The target is an extradiol dioxygenase from a Chloroflexota bacterium, possibly one domain of it: MSGLISGAHVMIFSRDPEADRTFFKDVLGLDSVDSGAGWLIFALPPTEVGIHPTDEAEHHQLYLLCEDIETTARELAGKGVLLKRPFDEARWGRVTEITLPGGGRIGLYQAKHPLAHRRTESSAAQR

The starting binder is a nanobody: QVQLQESGGGLVQAGGSLRLSCAASGNTSSLYIFGWYRQAPGKEREFVAAISSRGITNYADSVKGRFTISRDNAKNTVYLQMNSLKPEDTAVYYCASNYQKYWGQGTQVTVSS

Folding the sequences together gives this model.
Amino acid sequence: MSGLISGAHVMIFSRDPEADRTFFKDVLGLDSVDSGAGWLIFALPPTEVGIHPTDEAEHHQLYLLCEDIETTARELAGKGVLLKRPFDEARWGRVTEITLPGGGRIGLYQAKHPLAHRRTESSAAQR
Amino acid sequence: QVQLQESGGGLVQAGGSLRLSCAASGNTSSLYIFGWYRQAPGKEREFVAAISSRGITNYADSVKGRFTISRDNAKNTVYLQMNSLKPEDTAVYYCASNYQKYWGQGTQVTVSS
């Protein structure tokens, strides 16, 4: 990246922001900064963007990535997170949907393709 | 310090109803989510229903249409109205807040056929 873009900022518009922030803070354990008066902004793990065809209205979706959706889903369910079952299966990945406590939904995704930010070998082996 | 206390469990015939209560006490100002979970003998604990501080509700598929979660913010109390009870609803029911951060001690619900 030659400096035109330095990062991405994802907005989730919530009917209950404090409840949704509790999910990101206490379930996902993400670090955050306070942008003022308790408006926490969370650091996401590395991200990628995919462009998928659709015959419906244009829209955006957020998917959290995981290495093993069965293990991740079991752990989240054990913490009381509501997940859509059964998982959707596709050539490109395995997908489910997390219901946020404020009522919105985000995806949970195990890719069956190389990740845009992931090296083919462990980065620990290269240091 | 937060304490959650469930009440309202008991024995009921299939098709009957029960109402569980969960009273929260202590430092409750940061409790944004309340939930009900249940654990039957030999099974893992499972999610039943949750309600956010602004009243947004979520339900497990197995209880949708039969159970209703509600809250009274003035009393710091959360309710679970359980209708059309089935033997498979038999379990210890736990109140929890902020997912699994705070737990009650549980109340037994037994549904006889």

The site spans two stretches of the target. One runs from R15 to V27 and presents the acidic D16 and E18 alongside A19, T22, F23 and V27. The other runs from G78 to L82, with P101 and G102 nearby. All three of the nanobody's CDR loops make contact, as do its framework residues Y37 and F47.

Nothing here is measured: every structure and outcome comes from a prediction model. Numbering is sequential along each chain, not by an antibody scheme. All changes are in the binder, and each trial starts from the best design so far, called the parent.

What do S52A in CDR2 and Y99I in CDR3 do to the starting design? Predicted affinity decreases. In the parent, S52 hydrogen-bonds to the target's D16, and Y99 lies against a largely nonpolar patch formed by the target's F23, V27, G80, V81 and P101. Alanine has no hydroxyl, and isoleucine lacks the ring's reach. Either loss could matter, but the model cannot place the variant reliably, so its contacts are unknown.

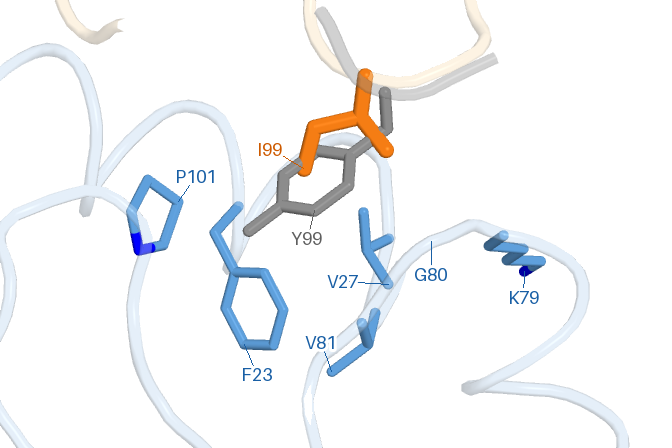
Y99I, with the old side chain in gray, the new one in orange and target residues, including F23, V27 and V81, in blue. These views use one predicted model apiece and draw its polar contacts as dashes; the discussion ignores those that don't recur across predictions.

How does the binder fare with R54L and Y59S in CDR2 and N98M in CDR3? It is much less likely to bind, by the model, and its position is uncertain. The parent's R54 rests on the target's D16, N98 touches the target's T22, and Y59 only grazes the target's L82. Removing a positive charge beside an acidic stretch is a plausible cost, though the three changes cannot be separated.

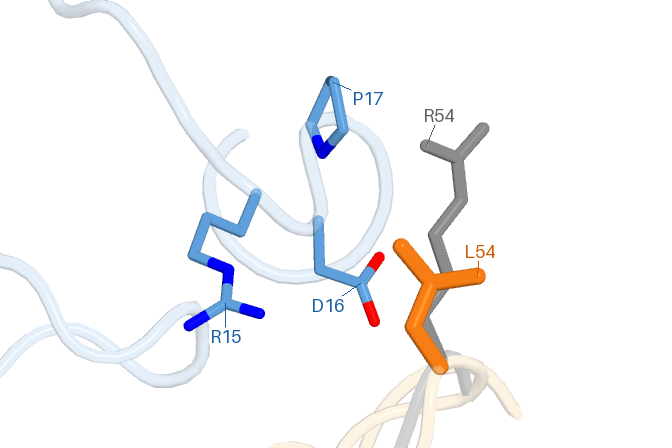
R54L overlaid on the parent's pose, near target R15, D16 and P17.

What happens with S53I, Y59T and Y99N? Predicted affinity is lower, and no dependable binding geometry emerges. Isoleucine cannot make the side-chain hydrogen bond that S53 gives the target's D16. Asparagine puts a short polar group where Y99 covers nonpolar surface, which may be the poorer chemical fit.

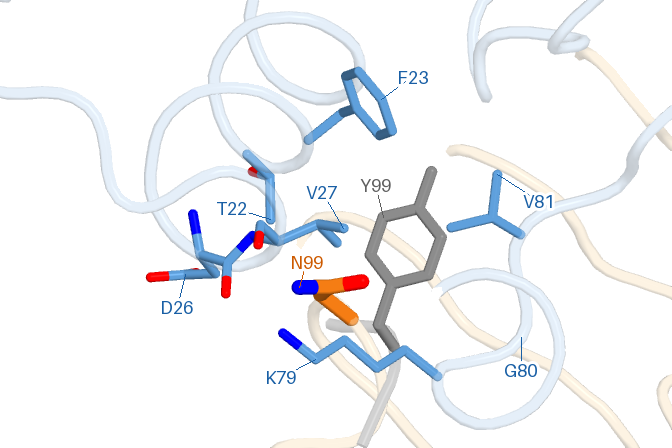
Y99N overlaid on the parent's pose, near target F23, V27 and V81.

What is the effect of I56T in CDR2 with Q100G in CDR3? Predicted affinity is essentially unchanged. T56 keeps the contact with the target's G102 but loses R15. G100 gives up both the hydrogen bond to the target's G78 backbone and the contact with K79, and a few contacts elsewhere fade too. These interactions seem dispensable in this design, but with no gain the parent stays.

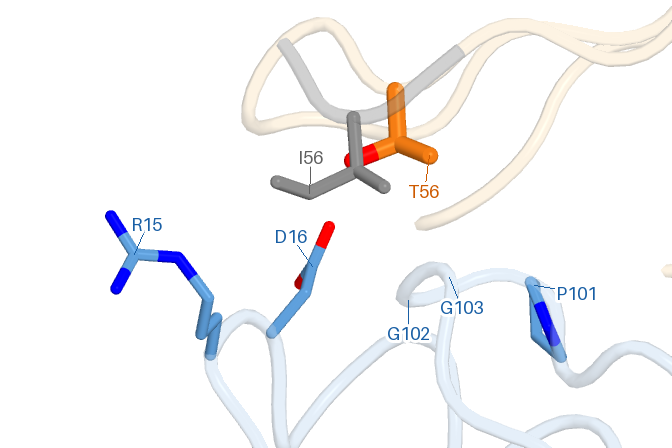
I56T, near target R15 and G102.

How do S53L, N58W and K101A affect the complex? They are predicted to stabilize it greatly. Where N58 touches only the target's L82, W58 lies against both L82 and P101 and hydrogen-bonds to the backbone of G80. Tryptophan suits such a spot, offering a broad ring and an NH donor in one side chain.

Meanwhile L53 loses serine's hydrogen bonds to the target's D16, A101 drops lysine's faint contact with the target's D26, and the binder's Y37, F47 and S52 each shed a contact. W58 is thus the likeliest source of the gain, although it is not tested alone. All three changes are carried forward.

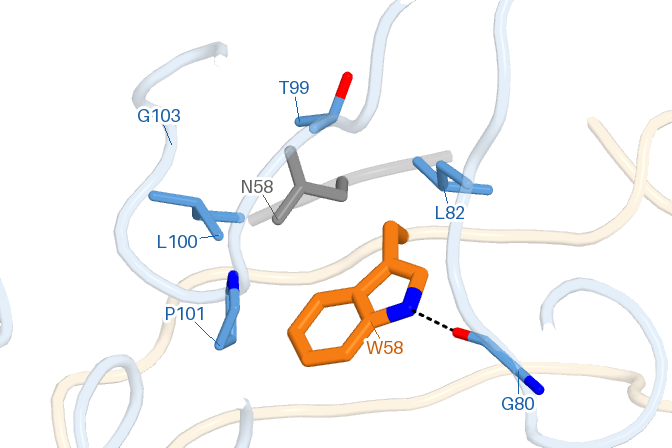
N58W, near target G80, L82 and P101.

What follows from Y32G in CDR1 with L53I and I56S? Predicted affinity decreases sharply, and the model finds no convincing placement. Glycine removes the ring that rests on the target's E18, while serine shrinks the side chain touching the target's G102. L53 only brushes the target's D16, but isoleucine branches closer to the backbone and could alter the loop. Any of these may contribute.

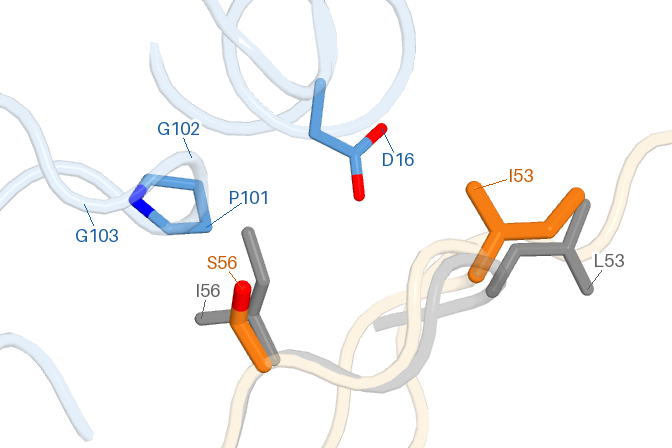
I56S and L53I overlaid on the parent's pose, near target D16 and G102.

How does the parent respond to L53N, W58L and Q100D? Its predicted affinity falls a long way. Yet several contacts appear: the backbones of N53 and R54 hydrogen-bond to the target's D16, D100 trades the bond to the target's G78 for a salt bridge with K79, and two framework contacts return. L58, however, touches only the target's T99, losing tryptophan's hold on G80, L82 and P101. This suggests that the new polar contacts cannot make up for the large ring.

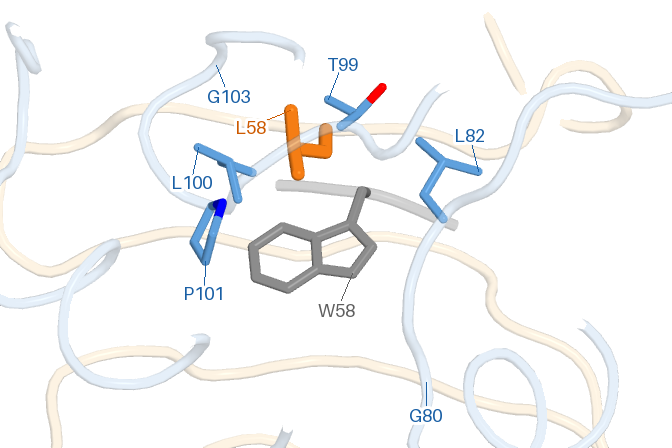
W58L, near target G80, L82, T99 and P101.

What comes of S52G with Y99F? Predicted affinity increases. F99 keeps tyrosine's contacts with the target's T22, F23 and V27 and also reaches P101, and a ring without a hydroxyl may sit more comfortably on this patch. G52 gives up serine's hydrogen bond to the target's D16, but the backbones of L53 and R54 now bond to it, and L53 meets the target's E18. Glycine may let the loop settle closer. Both changes enter the parent, with the credit undivided.

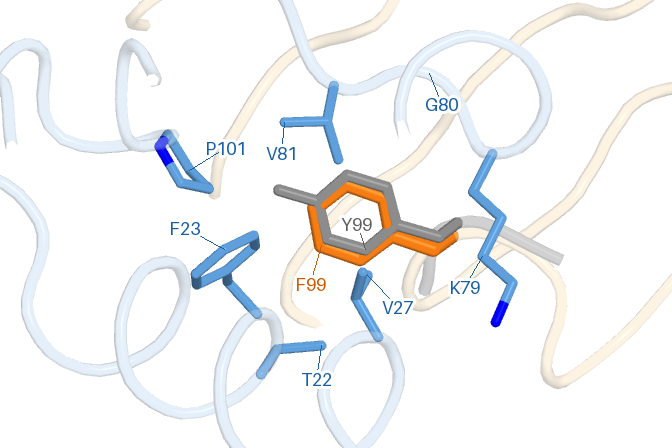
Y99F, near target T22, F23, V27 and P101.

What do Y32D and R54Q bring? The binder becomes far less likely to bind, by the model, with no trustworthy pose. In the parent, Y32 lies against the target's E18, and R54 forms a salt bridge with that same residue. The pair removes a positive charge and adds a negative one beside an acidic surface, so poorer electrostatics is a reasonable explanation.

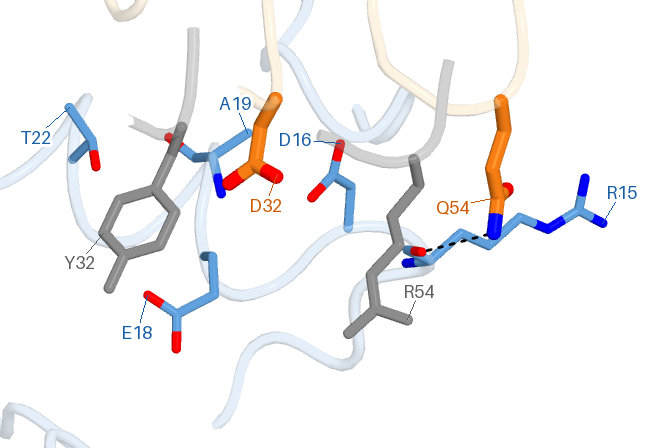
Y32D and R54Q, near target D16 and E18.

Where do G52A, R54N and F99V leave the design? Predicted affinity is much lower, and the binding mode is unresolved. Alanine adds bulk where G52 skims the target's D16 and A19. Asparagine cannot replace arginine's salt bridge with the target's E18, and valine is probably too short to span the patch under F99.

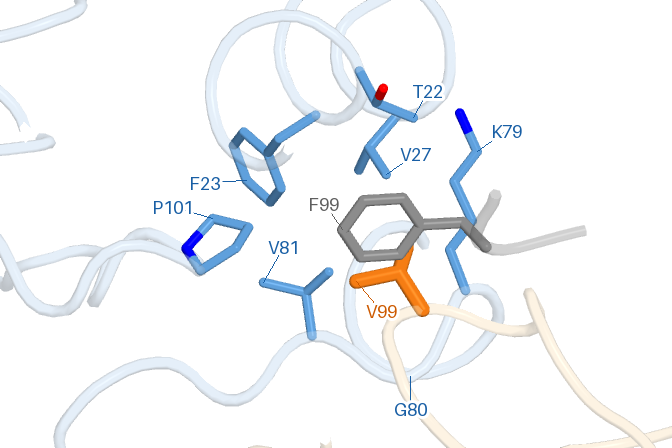
F99V, near target F23, V27 and P101.

What about Y32F together with G52N? The pair is predicted to destabilize the complex severely, leaving no reliable structure. F32 keeps the ring that meets the target's E18 but lacks the hydroxyl, while N52 adds a side chain close to the target's D16. Crowding at 52 or a role for that hydroxyl could be responsible, and the parent's contacts do not settle which.

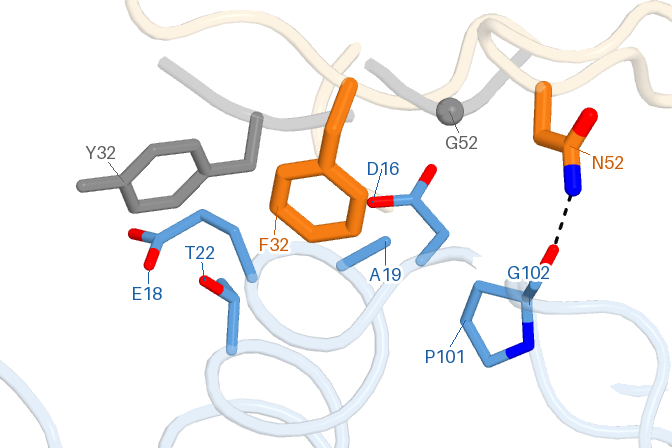
Y32F and G52N, near target D16, E18 and A19.

How do I33V in CDR1, Y59F and A101K play out? Predicted affinity is higher. V33 keeps the contacts with the target's A19 and T22 but no longer reaches P101, and F59, like tyrosine, hardly meets the target's L82. The restored binder K101 forms a salt bridge with the target's D26, though it also comes near the like-charged K25. The binder's R54 gains a contact with the target's P17. The salt bridge may help, but no change is isolated, and all three are kept.

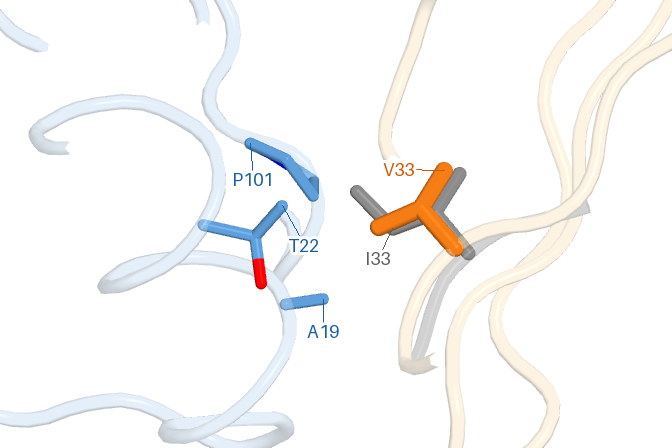
I33V, near target A19, T22 and P101.

What is the result of F99Q and K101E in CDR3? Predicted affinity drops steeply, and the model cannot dock the variant with confidence. Glutamine replaces the ring on the target's F23 and V27 with a polar amide. Glutamate reverses the charge that pairs with the target's D26, and any attraction to the target's K25 appears insufficient to offset these losses.

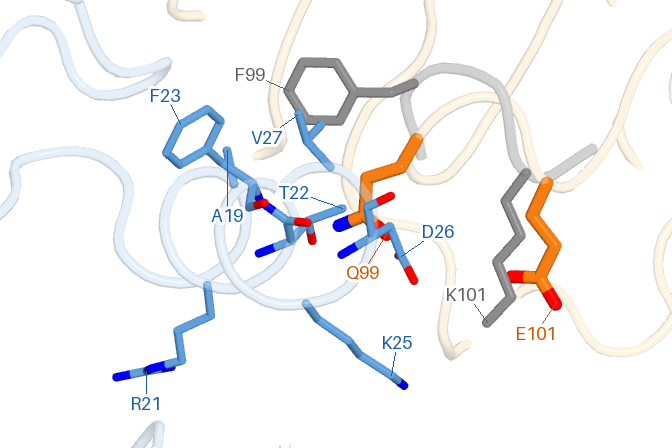
F99Q and K101E overlaid on the parent's pose, near target F23, K25, D26 and V27.

What happens when R54N, N98T and F99L are combined? By the model, binding is much less likely, and the geometry is unclear. The charge facing the target's E18 is lost again, and threonine reshapes the side chain against the target's T22. Leucine keeps position 99 nonpolar but lacks phenylalanine's flat face. Shape may matter there, though the accompanying changes prevent a firm conclusion.

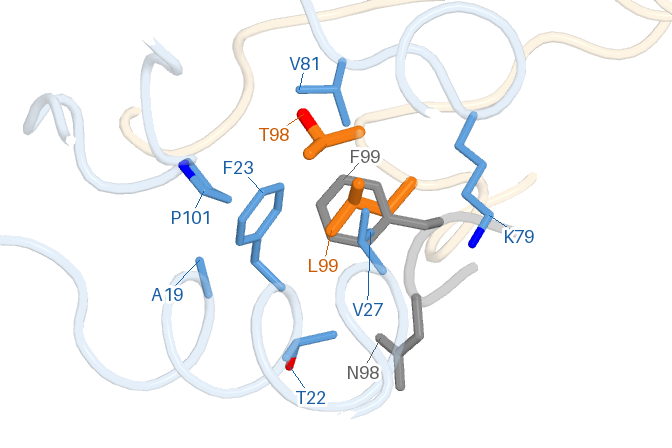
F99L and N98T, near target T22, F23 and V27.

How does W58K with F99Y compare with the parent? Predicted affinity is far lower, with no well-defined pose. Tyrosine at 99 is compatible with earlier parents, so suspicion falls mainly on K58. A flexible, charged chain is a poor substitute for a ring lying across the target's L82 and P101.

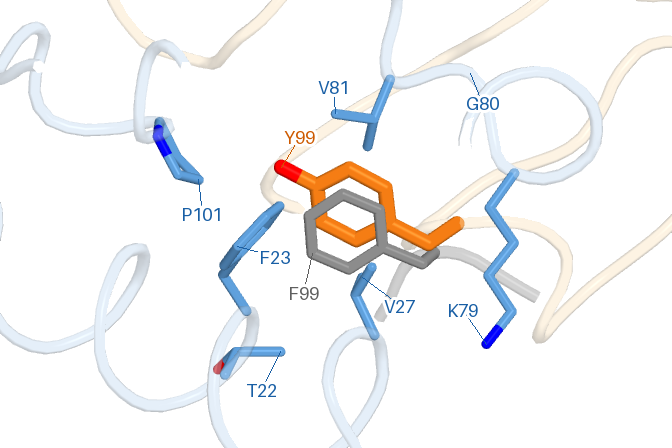
F99Y, near target F23, V27 and P101.

What do Y32K and R54F do? They are predicted to destabilize the complex strongly, and the binder's placement is uncertain. The parent meets the target's E18 with a ring at 32 and a positive charge at 54, and this variant swaps those roles. A positive charge somewhere nearby seems not to be enough, perhaps because arginine also fits against the target's D16 and P17.

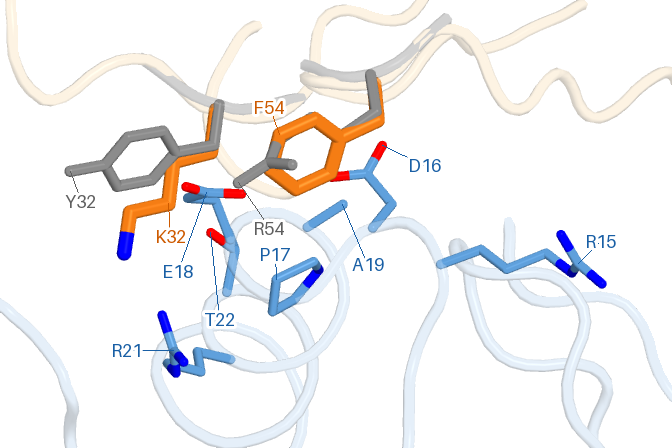
R54F and Y32K overlaid on the parent's pose, near target D16, P17 and E18.

What is the outcome of G55S, N98R and F99I? Predicted affinity decreases greatly, and the model settles on no clear arrangement. G55 only skirts the target's D16, but a side chain there could restrict the CDR2 loop. Arginine is much bulkier than the N98 that meets the target's T22, and isoleucine again removes the ring at 99. The cost cannot be assigned to one change.

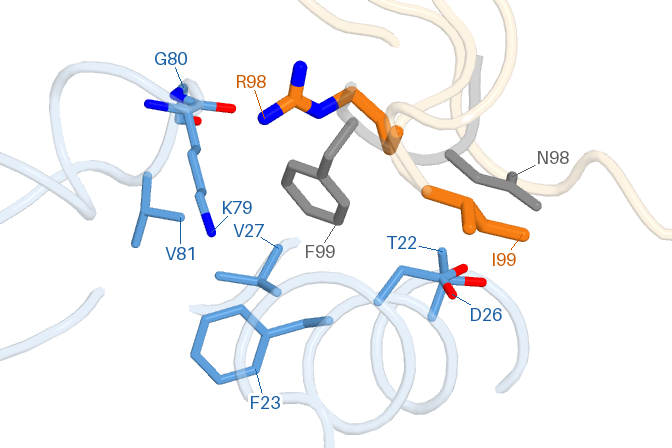
F99I and N98R overlaid on the parent's pose, near target T22, F23 and V27.

The best design overall is the parent formed by I33V, Y59F and A101K. It differs from the start by I33V, S52G, S53L, N58W, Y59F and Y99F, its interface is modelled with confidence, and its predicted affinity is much higher.

Its sequence is: QVQLQESGGGLVQAGGSLRLSCAASGNTSSLYVFGWYRQAPGKEREFVAAIGLRGITWFADSVKGRFTISRDNAKNTVYLQMNSLKPEDTAVYYCASNFQKYWGQGTQVTVSS

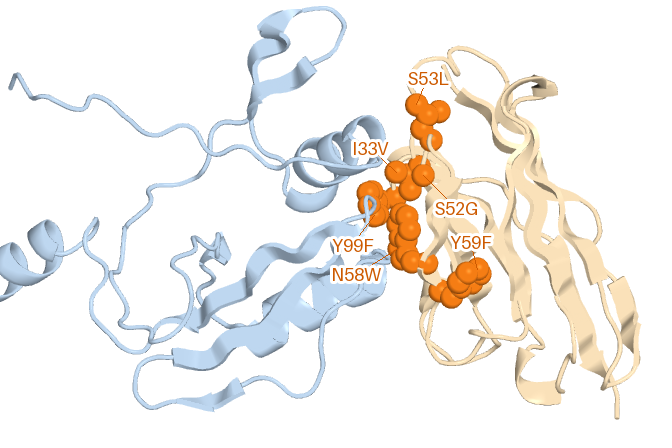
The whole final complex, with the target in pale blue, the binder in pale orange and side chains that differ from the start as orange spheres.

For this target, the predictions favor two aromatic anchors on the binder: tryptophan at 58, covering the target's L82 and P101 while bonding to the G80 backbone, and phenylalanine at 99, against the target's T22, F23, V27 and P101. At the target's acidic D16 and E18, they favor tyrosine at 32, arginine at 54 and glycine at 52, with the backbone at 53 and 54 supplying hydrogen bonds. Valine at 33 and asparagine at 98 meet the target's T22, and lysine at 101 pairs with its D26. Positions 56 and 100 look more forgiving, at least in the starting design.

Since every trial combines changes, these preferences are inferences. The predictions argue against non-aromatic replacements for either anchor, losing the arginine at 54, adding bulk at 52, and placing acidic side chains opposite the target's E18 or D26.